Swaps in a minibinder against OpuAA

The binder covered a mostly hydrophobic strand, the glycine-rich loop after it and a nearby helix on OpuAA, the ATP-binding protein of a bacterial glycine betaine ABC transporter. All structures and binding effects here were computed, not measured.

Target sequence: MTEKIKVQNLTKIFGRRIQRAQELVKAGKSKAEILNSVGATVGVNNASFTVNDGEIFVVMGLSGSGKSTIIRMINRLIEPTSGKISWMVRI

Starting binder, 63 residues: FHIAAVDGPPFDDLLPLAPGIRVAPMTRAEARAFVRAHADDPDPERRRAIRQLRRFLDELDRQ

Backbone model:
Amino acid sequence: MTEKIKVQNLTKIFGRRIQRAQELVKAGKSKAEILNSVGATVGVNNASFTVNDGEIFVVMGLSGSGKSTIIRMINRLIEPTSGKISWMVRI
Amino acid sequence: FHIAAVDGPPFDDLLPLAPGIRVAPMTRAEARAFVRAHADDPDPERRRAIRQLRRFLDELDRQ
Repeated sequence: MTEKIKVQNLTKIFGRRIQRAQELVKAGKSKAEILNSVGATVGVNNASFTVNDGEIFVVMGLSGSGKSTIIRMINRLIEPTSGKISWMVRI
Repeated sequence: FHIAAVDGPPFDDLLPLAPGIRVAPMTRAEARAFVRAHADDPDPERRRAIRQLRRFLDELDRQ
């Protein structure tokens, strides 16, 4: 049995004042306004996709870029800033 | 599903997920097409990244 995941409106913010940055994103502020006002980097904004049974989730980045952080979100070890990741596991 | 962690400069047609990290869900066919589309990239680091993905797909097909 393999897993399927669904990612809905995923936002991941790095840096400081993440909760305030999240509020600004939901209020419709621009990425530039958020970066300038709170010093947070919006890495993912409103990403939606599905990884189906048998598919490959390709993660690309330079060594030391933080790919493990993304993999940990998929493996349920850390939570996104906002949005939802649904894991559909049978058994 | 499978996770393919690829070391290299991320390609612009992938989804930005974090600073310097791009991602995409792909069927096996889509992943093979992606490899073919980028196999002759002028950047040798990107070509090396594509070879990593090709090796991953080759190993996956052997299972």

Two binder strands flanked the target's I56–M60 stretch, hydrogen bonding to its backbone from either side. Each candidate carried one or more swaps in the binder and was compared with the baseline, the best design up to that point.

Candidate 1. Judged against the baseline, R28T conferred no change in predicted binding. Arginine and threonine alike only grazed target G54 and I56 from the binder's first helix, so the long, charged side chain apparently contributed little.

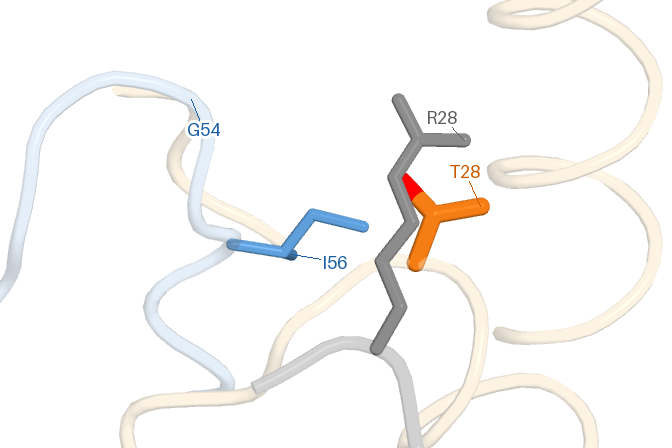
R28T beside target G54 and I56, with the old side chain gray, the new one orange and target residues blue. These views use one predicted model apiece and draw its polar contacts as dashes; only those that persist from model to model count as bonds in the text.

Candidate 2. Bottom line on A4M, G8F, P19V and V23L: far poorer predicted binding. No reliable pose emerged. Binder A4 and V23 had sat against the target strand, P19 against target G43, and G8 had hydrogen bonded to target G61 and L62. Added bulk may have crowded these sites, but no swap could be singled out.

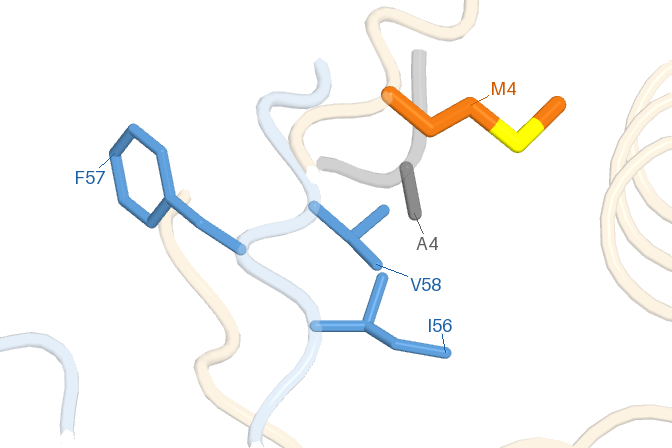
A4M near target I56, F57 and V58.

Candidate 3. A4L, when placed in the baseline, left predicted binding where it was. This first-strand position lost its contact with target V58 but kept its backbone hydrogen bonds to target F57 and V59, while binder A5 reached target K67. The backbone seemed to matter more than the side chain.

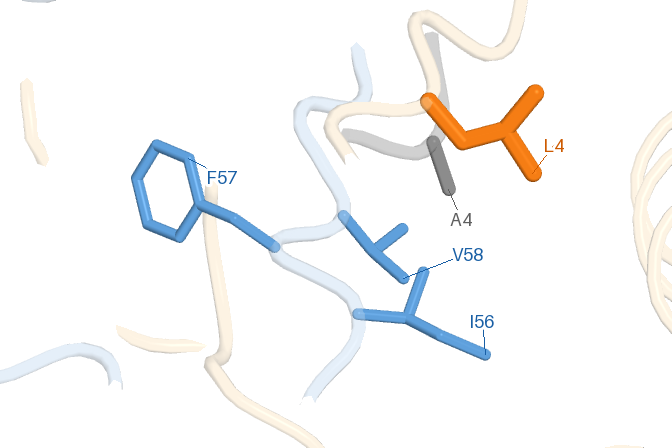
A4L alongside target I56, F57 and V58.

Candidate 4. Binding under I3M, I21H, T27N and L60V was predicted to be impaired. Binder M3 added target F57 and I74 to its contact with I71, and binder H21 hydrogen bonded to the target L62 backbone. However, binder N27 only brushed target E55, V60 lost hold of target I56, and G8 lost its bond to target L62. The individual effects could not be separated here.

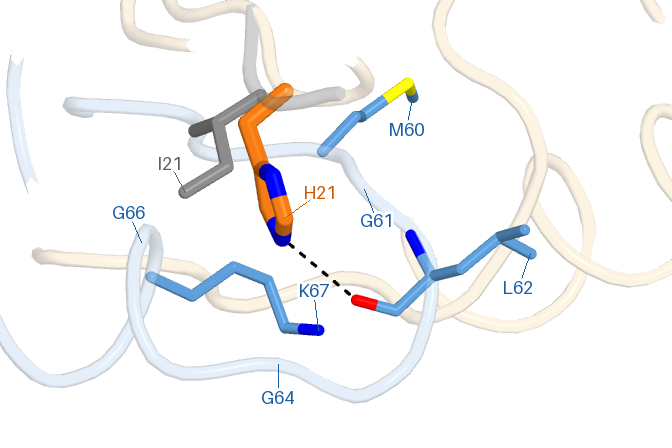
I21H among target G61, L62, G66 and K67, with the old binder laid onto the new pose.

Candidate 5. Due to F1K, H2N, G8T and M26I, the predicted interaction was severely undermined. The binder could not be placed with confidence. Its F1 had occupied a hydrophobic patch around target I5, V51 and I74, while its H2, G8 and M26 had made backbone hydrogen bonds. Glycine adopts conformations that threonine cannot easily match, one possible cause among several.

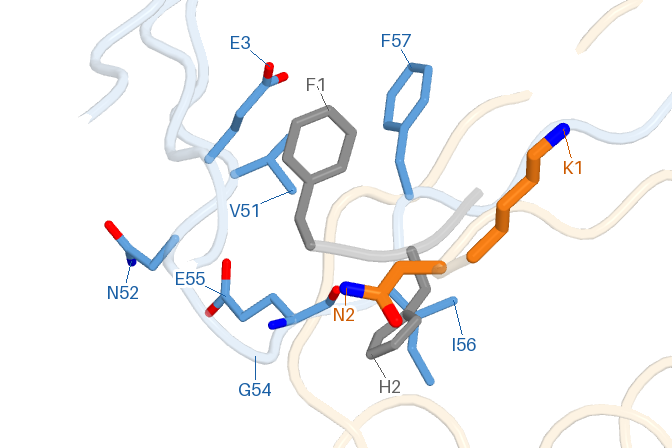
F1K and H2N near target V51, E55 and F57, overlaid on the baseline pose.

Candidate 6. Judged against the baseline, F1K, H2W, A24M and F56I conferred no change in predicted binding. Lysine left the hydrophobic patch, but binder W2 moved onto target I5, V51, F57 and I74, plausibly standing in for the lost ring. Binder M24 kept the backbone bond to target V58. Binder position 56 released target I56, which binder R28 now touched.

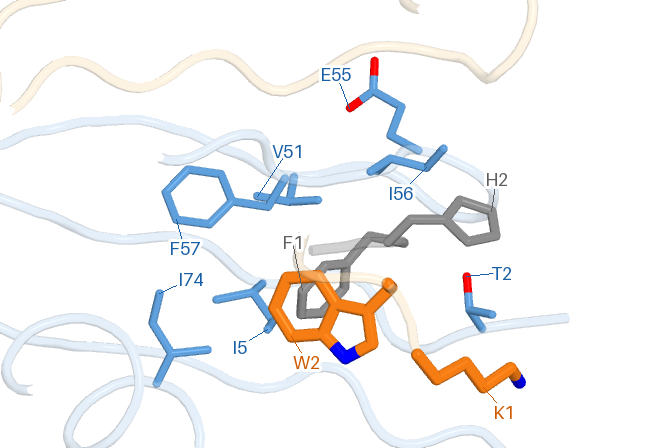
H2W and F1K by target I5, V51, F57 and I74.

Candidate 7. Bottom line on F1L, I3L, L14R and L53F: poorer predicted binding. Binder L1 retained only target I5, L3 traded target I71 for F57, and R14 lost the loop's leucine contact with target M60. Binder F53 gained target V58, but H2 lost its bond to target E55. Thinner hydrophobic coverage, including a charge replacing leucine beside methionine, may have been responsible.

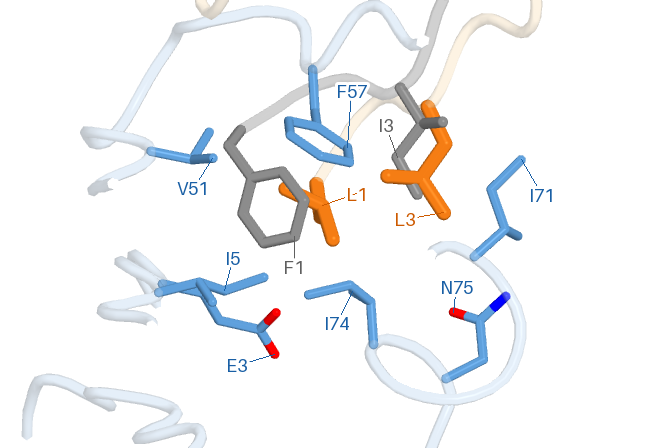
F1L and I3L near target I5, F57 and I71.

Candidate 8. P9S, P25Y, A31V and F56L, when placed in the baseline, shifted predicted binding unfavorably. No trustworthy pose remained. Binder P9 had rested on target L62, P25 on target T50 and V51, and F56 on target I56, which A31 skimmed. A looser loop or an oversized tyrosine could have contributed, though neither was tested alone.

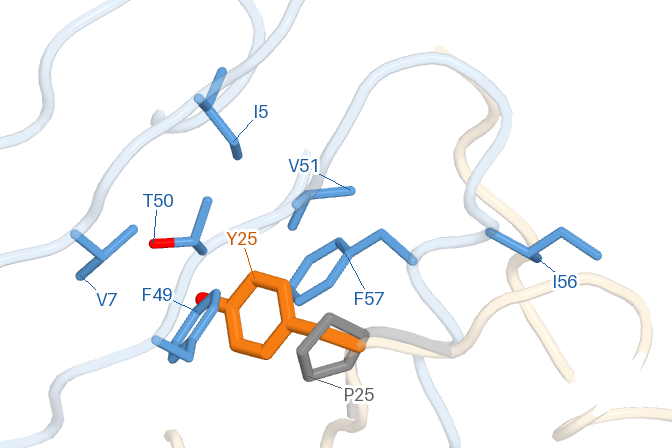
P25Y near target F49, T50 and V51, overlaid on the baseline pose.

Candidate 9. Binding under F1Y was predicted to be preserved. The terminal ring still lay against target E3, I5 and I74, though no longer V51. The added hydroxyl brought no evident benefit.

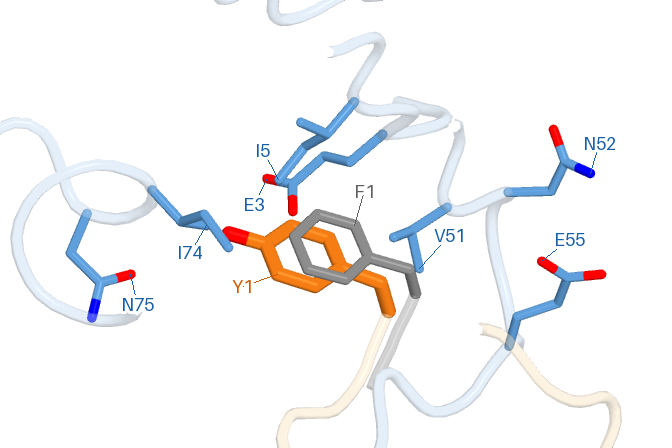
F1Y beside target E3, I5, V51 and I74.

Candidate 10. Due to D7A, L15M, I21A and F56W, the predicted interaction was greatly weakened. The pose became uncertain. Alanine removed binder D7's salt bridge to target K67 and most of the side chain that I21 had set against target S65–K67 and I70. Stripping both may have loosened that region, although the other swaps also altered contacts, with target F49 and I56.

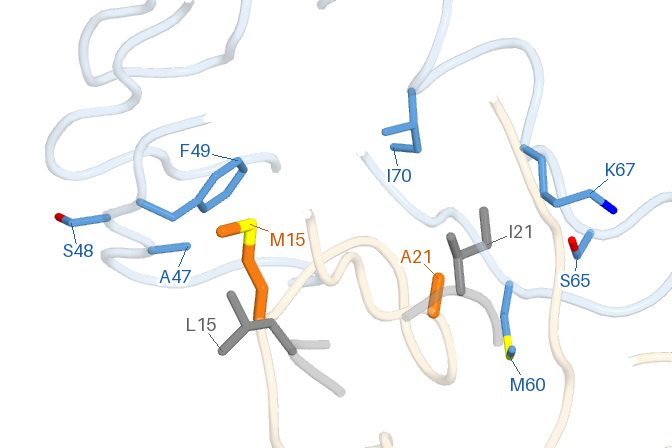
I21A and L15M near target F49, K67 and I70, overlaid on the baseline pose.

Candidate 11. Judged against the baseline, G8F, I21Q, A24Y and P25H conferred diminished predicted binding. No dependable pose was found. Binder A24 and P25, in the second strand, had met target V58, T50 and V51, where larger rings might not fit. As in candidates 2 and 5, losing binder G8 coincided with losing the pose, which was suggestive but not proof.

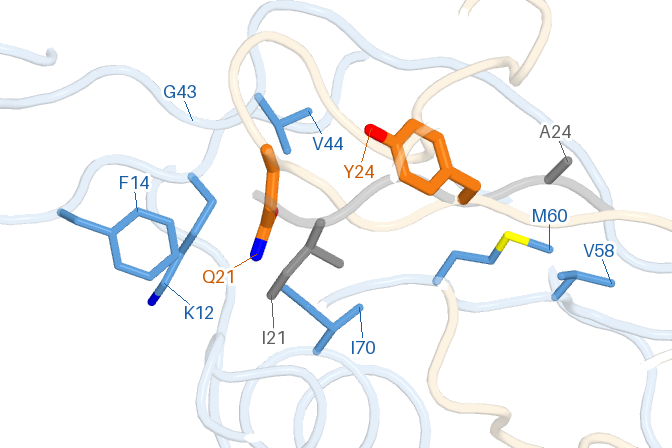
I21Q and A24Y near target V58, M60 and I70, overlaid on the baseline pose.

Candidate 12. Bottom line on F1V, I3V, G20E and F56H: predicted binding unaffected. Binder V1 still met target I5 and V51, and V3 met target F57 and I71, so smaller hydrophobic groups appeared sufficient. Binder E20 stayed peripheral, and H56 let go of target I56. Binder H2 again lost its bond to target E55, making that loss an unlikely sole explanation for candidate 7.

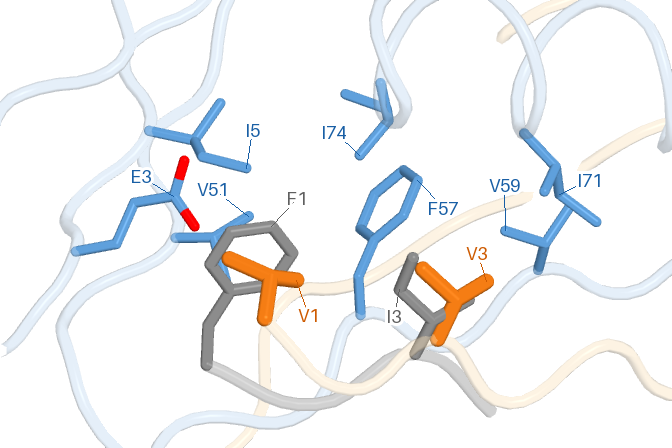
F1V and I3V by target I5, V51, F57 and I71.

Candidate 13. L17M, when placed in the baseline, left predicted binding unchanged. The flexible methionine kept this loop's contacts with target V44 and I70 and extended to A47 and F49. Touching more of the surface did not in itself help.

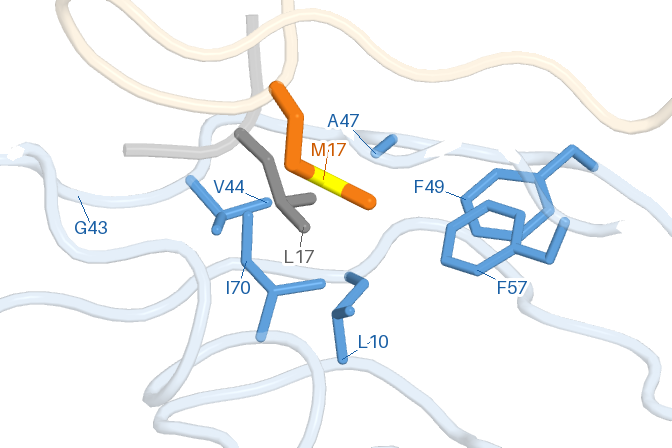
L17M among target V44, A47, F49 and I70.

Candidate 14. Binding under V6L was predicted to hold steady. The first strand kept its backbone bonds to target V59 and G61 and its contact with M60. Leucine also reached target V58, a tolerated but apparently redundant addition.

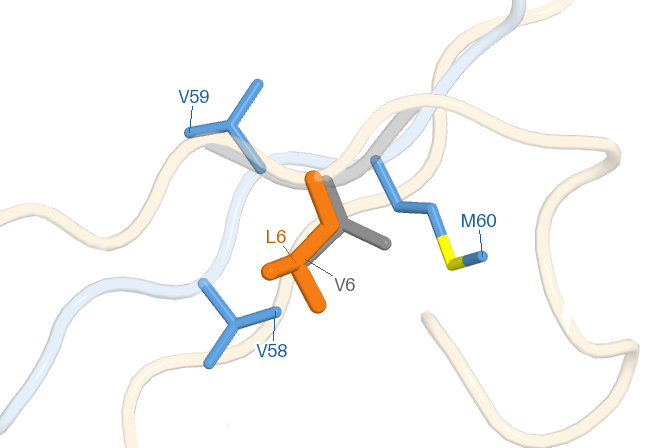
V6L against target V58, V59 and M60.

Candidate 15. Due to I21H, the predicted interaction was reinforced, and this became the baseline. Isoleucine had lain against target S65–K67 and I70. Histidine met target G61, G66 and K67 and hydrogen bonded to the L62 backbone, probably suiting a glycine-rich loop whose exposed backbone offers polar partners. Binder L17 also gained a backbone bond to target N45. Candidate 4's decline therefore likely came from its other swaps.

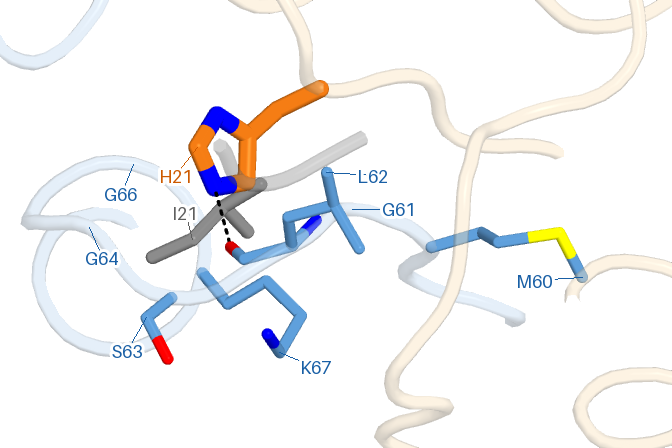
I21H beside target G61, L62, G66 and K67.

Candidate 16. Judged against the new baseline, A4L, D13G, P19D and P25V conferred improved predicted binding, and all were kept. Binder P19 had only skimmed target K31, whereas D19 made a backbone hydrogen bond with target G43, perhaps helped by the amide hydrogen that proline lacks. Valine, well suited to strands, added target F49 and E55 to position 25's contacts with T50 and V51. Binder L4 kept its backbone bonds, and G13 stayed off the target. Binder V6 exchanged a bond to target G61 for one to S65, and D7 lost its salt bridge. Credit belonged to the set, although A4L alone had earlier been neutral.

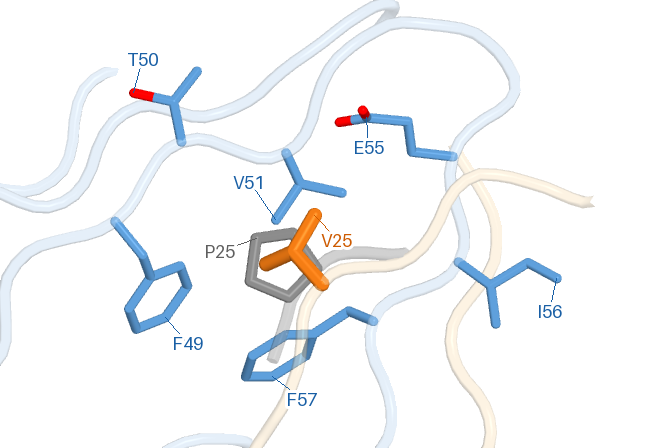
P25V against target F49, T50, V51 and E55.

Candidate 16 was the best design overall, with far better predicted binding than the start and a confidently modelled interface. It carried A4L, D13G, P19D, I21H and P25V.

Final binder: FHILAVDGPPFDGLLPLADGHRVAVMTRAEARAFVRAHADDPDPERRRAIRQLRRFLDELDRQ

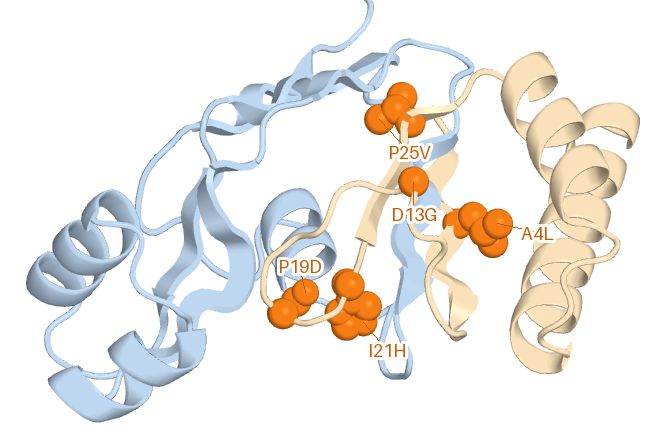
The whole final complex, target pale blue and binder pale orange, with side chains that differ from the start as orange spheres.

Against this target, the predictions favored backbone pairing on both sides of target E55–M60, through binder positions 2, 4 and 6 and positions 22, 24 and 26. They favored hydrophobic side chains around that core: binder V6, P10, F11 and L14 on target M60, V23 on target F57 and V59, and leucine or methionine at 17 on target V44 and I70. The patch at target I5 and V51 accepted various hydrophobic groups from position 1 or 2.

At the target's glycine-rich loop, the predictions favored hydrogen-bonding side chains. Histidine at binder 21 was the only isolated gain, and in the final model both it and binder D7 bonded to target S65 and the loop backbone. Aspartate at 19 and valine at 25 were supported only as part of a group.

The changes to avoid, all inferred from combined swaps, were replacing binder G8, putting large rings at 25, placing a charge at 14 and trimming both 7 and 21 to alanine. Merely extending hydrophobic contact at 6 or 17 brought no predicted gain.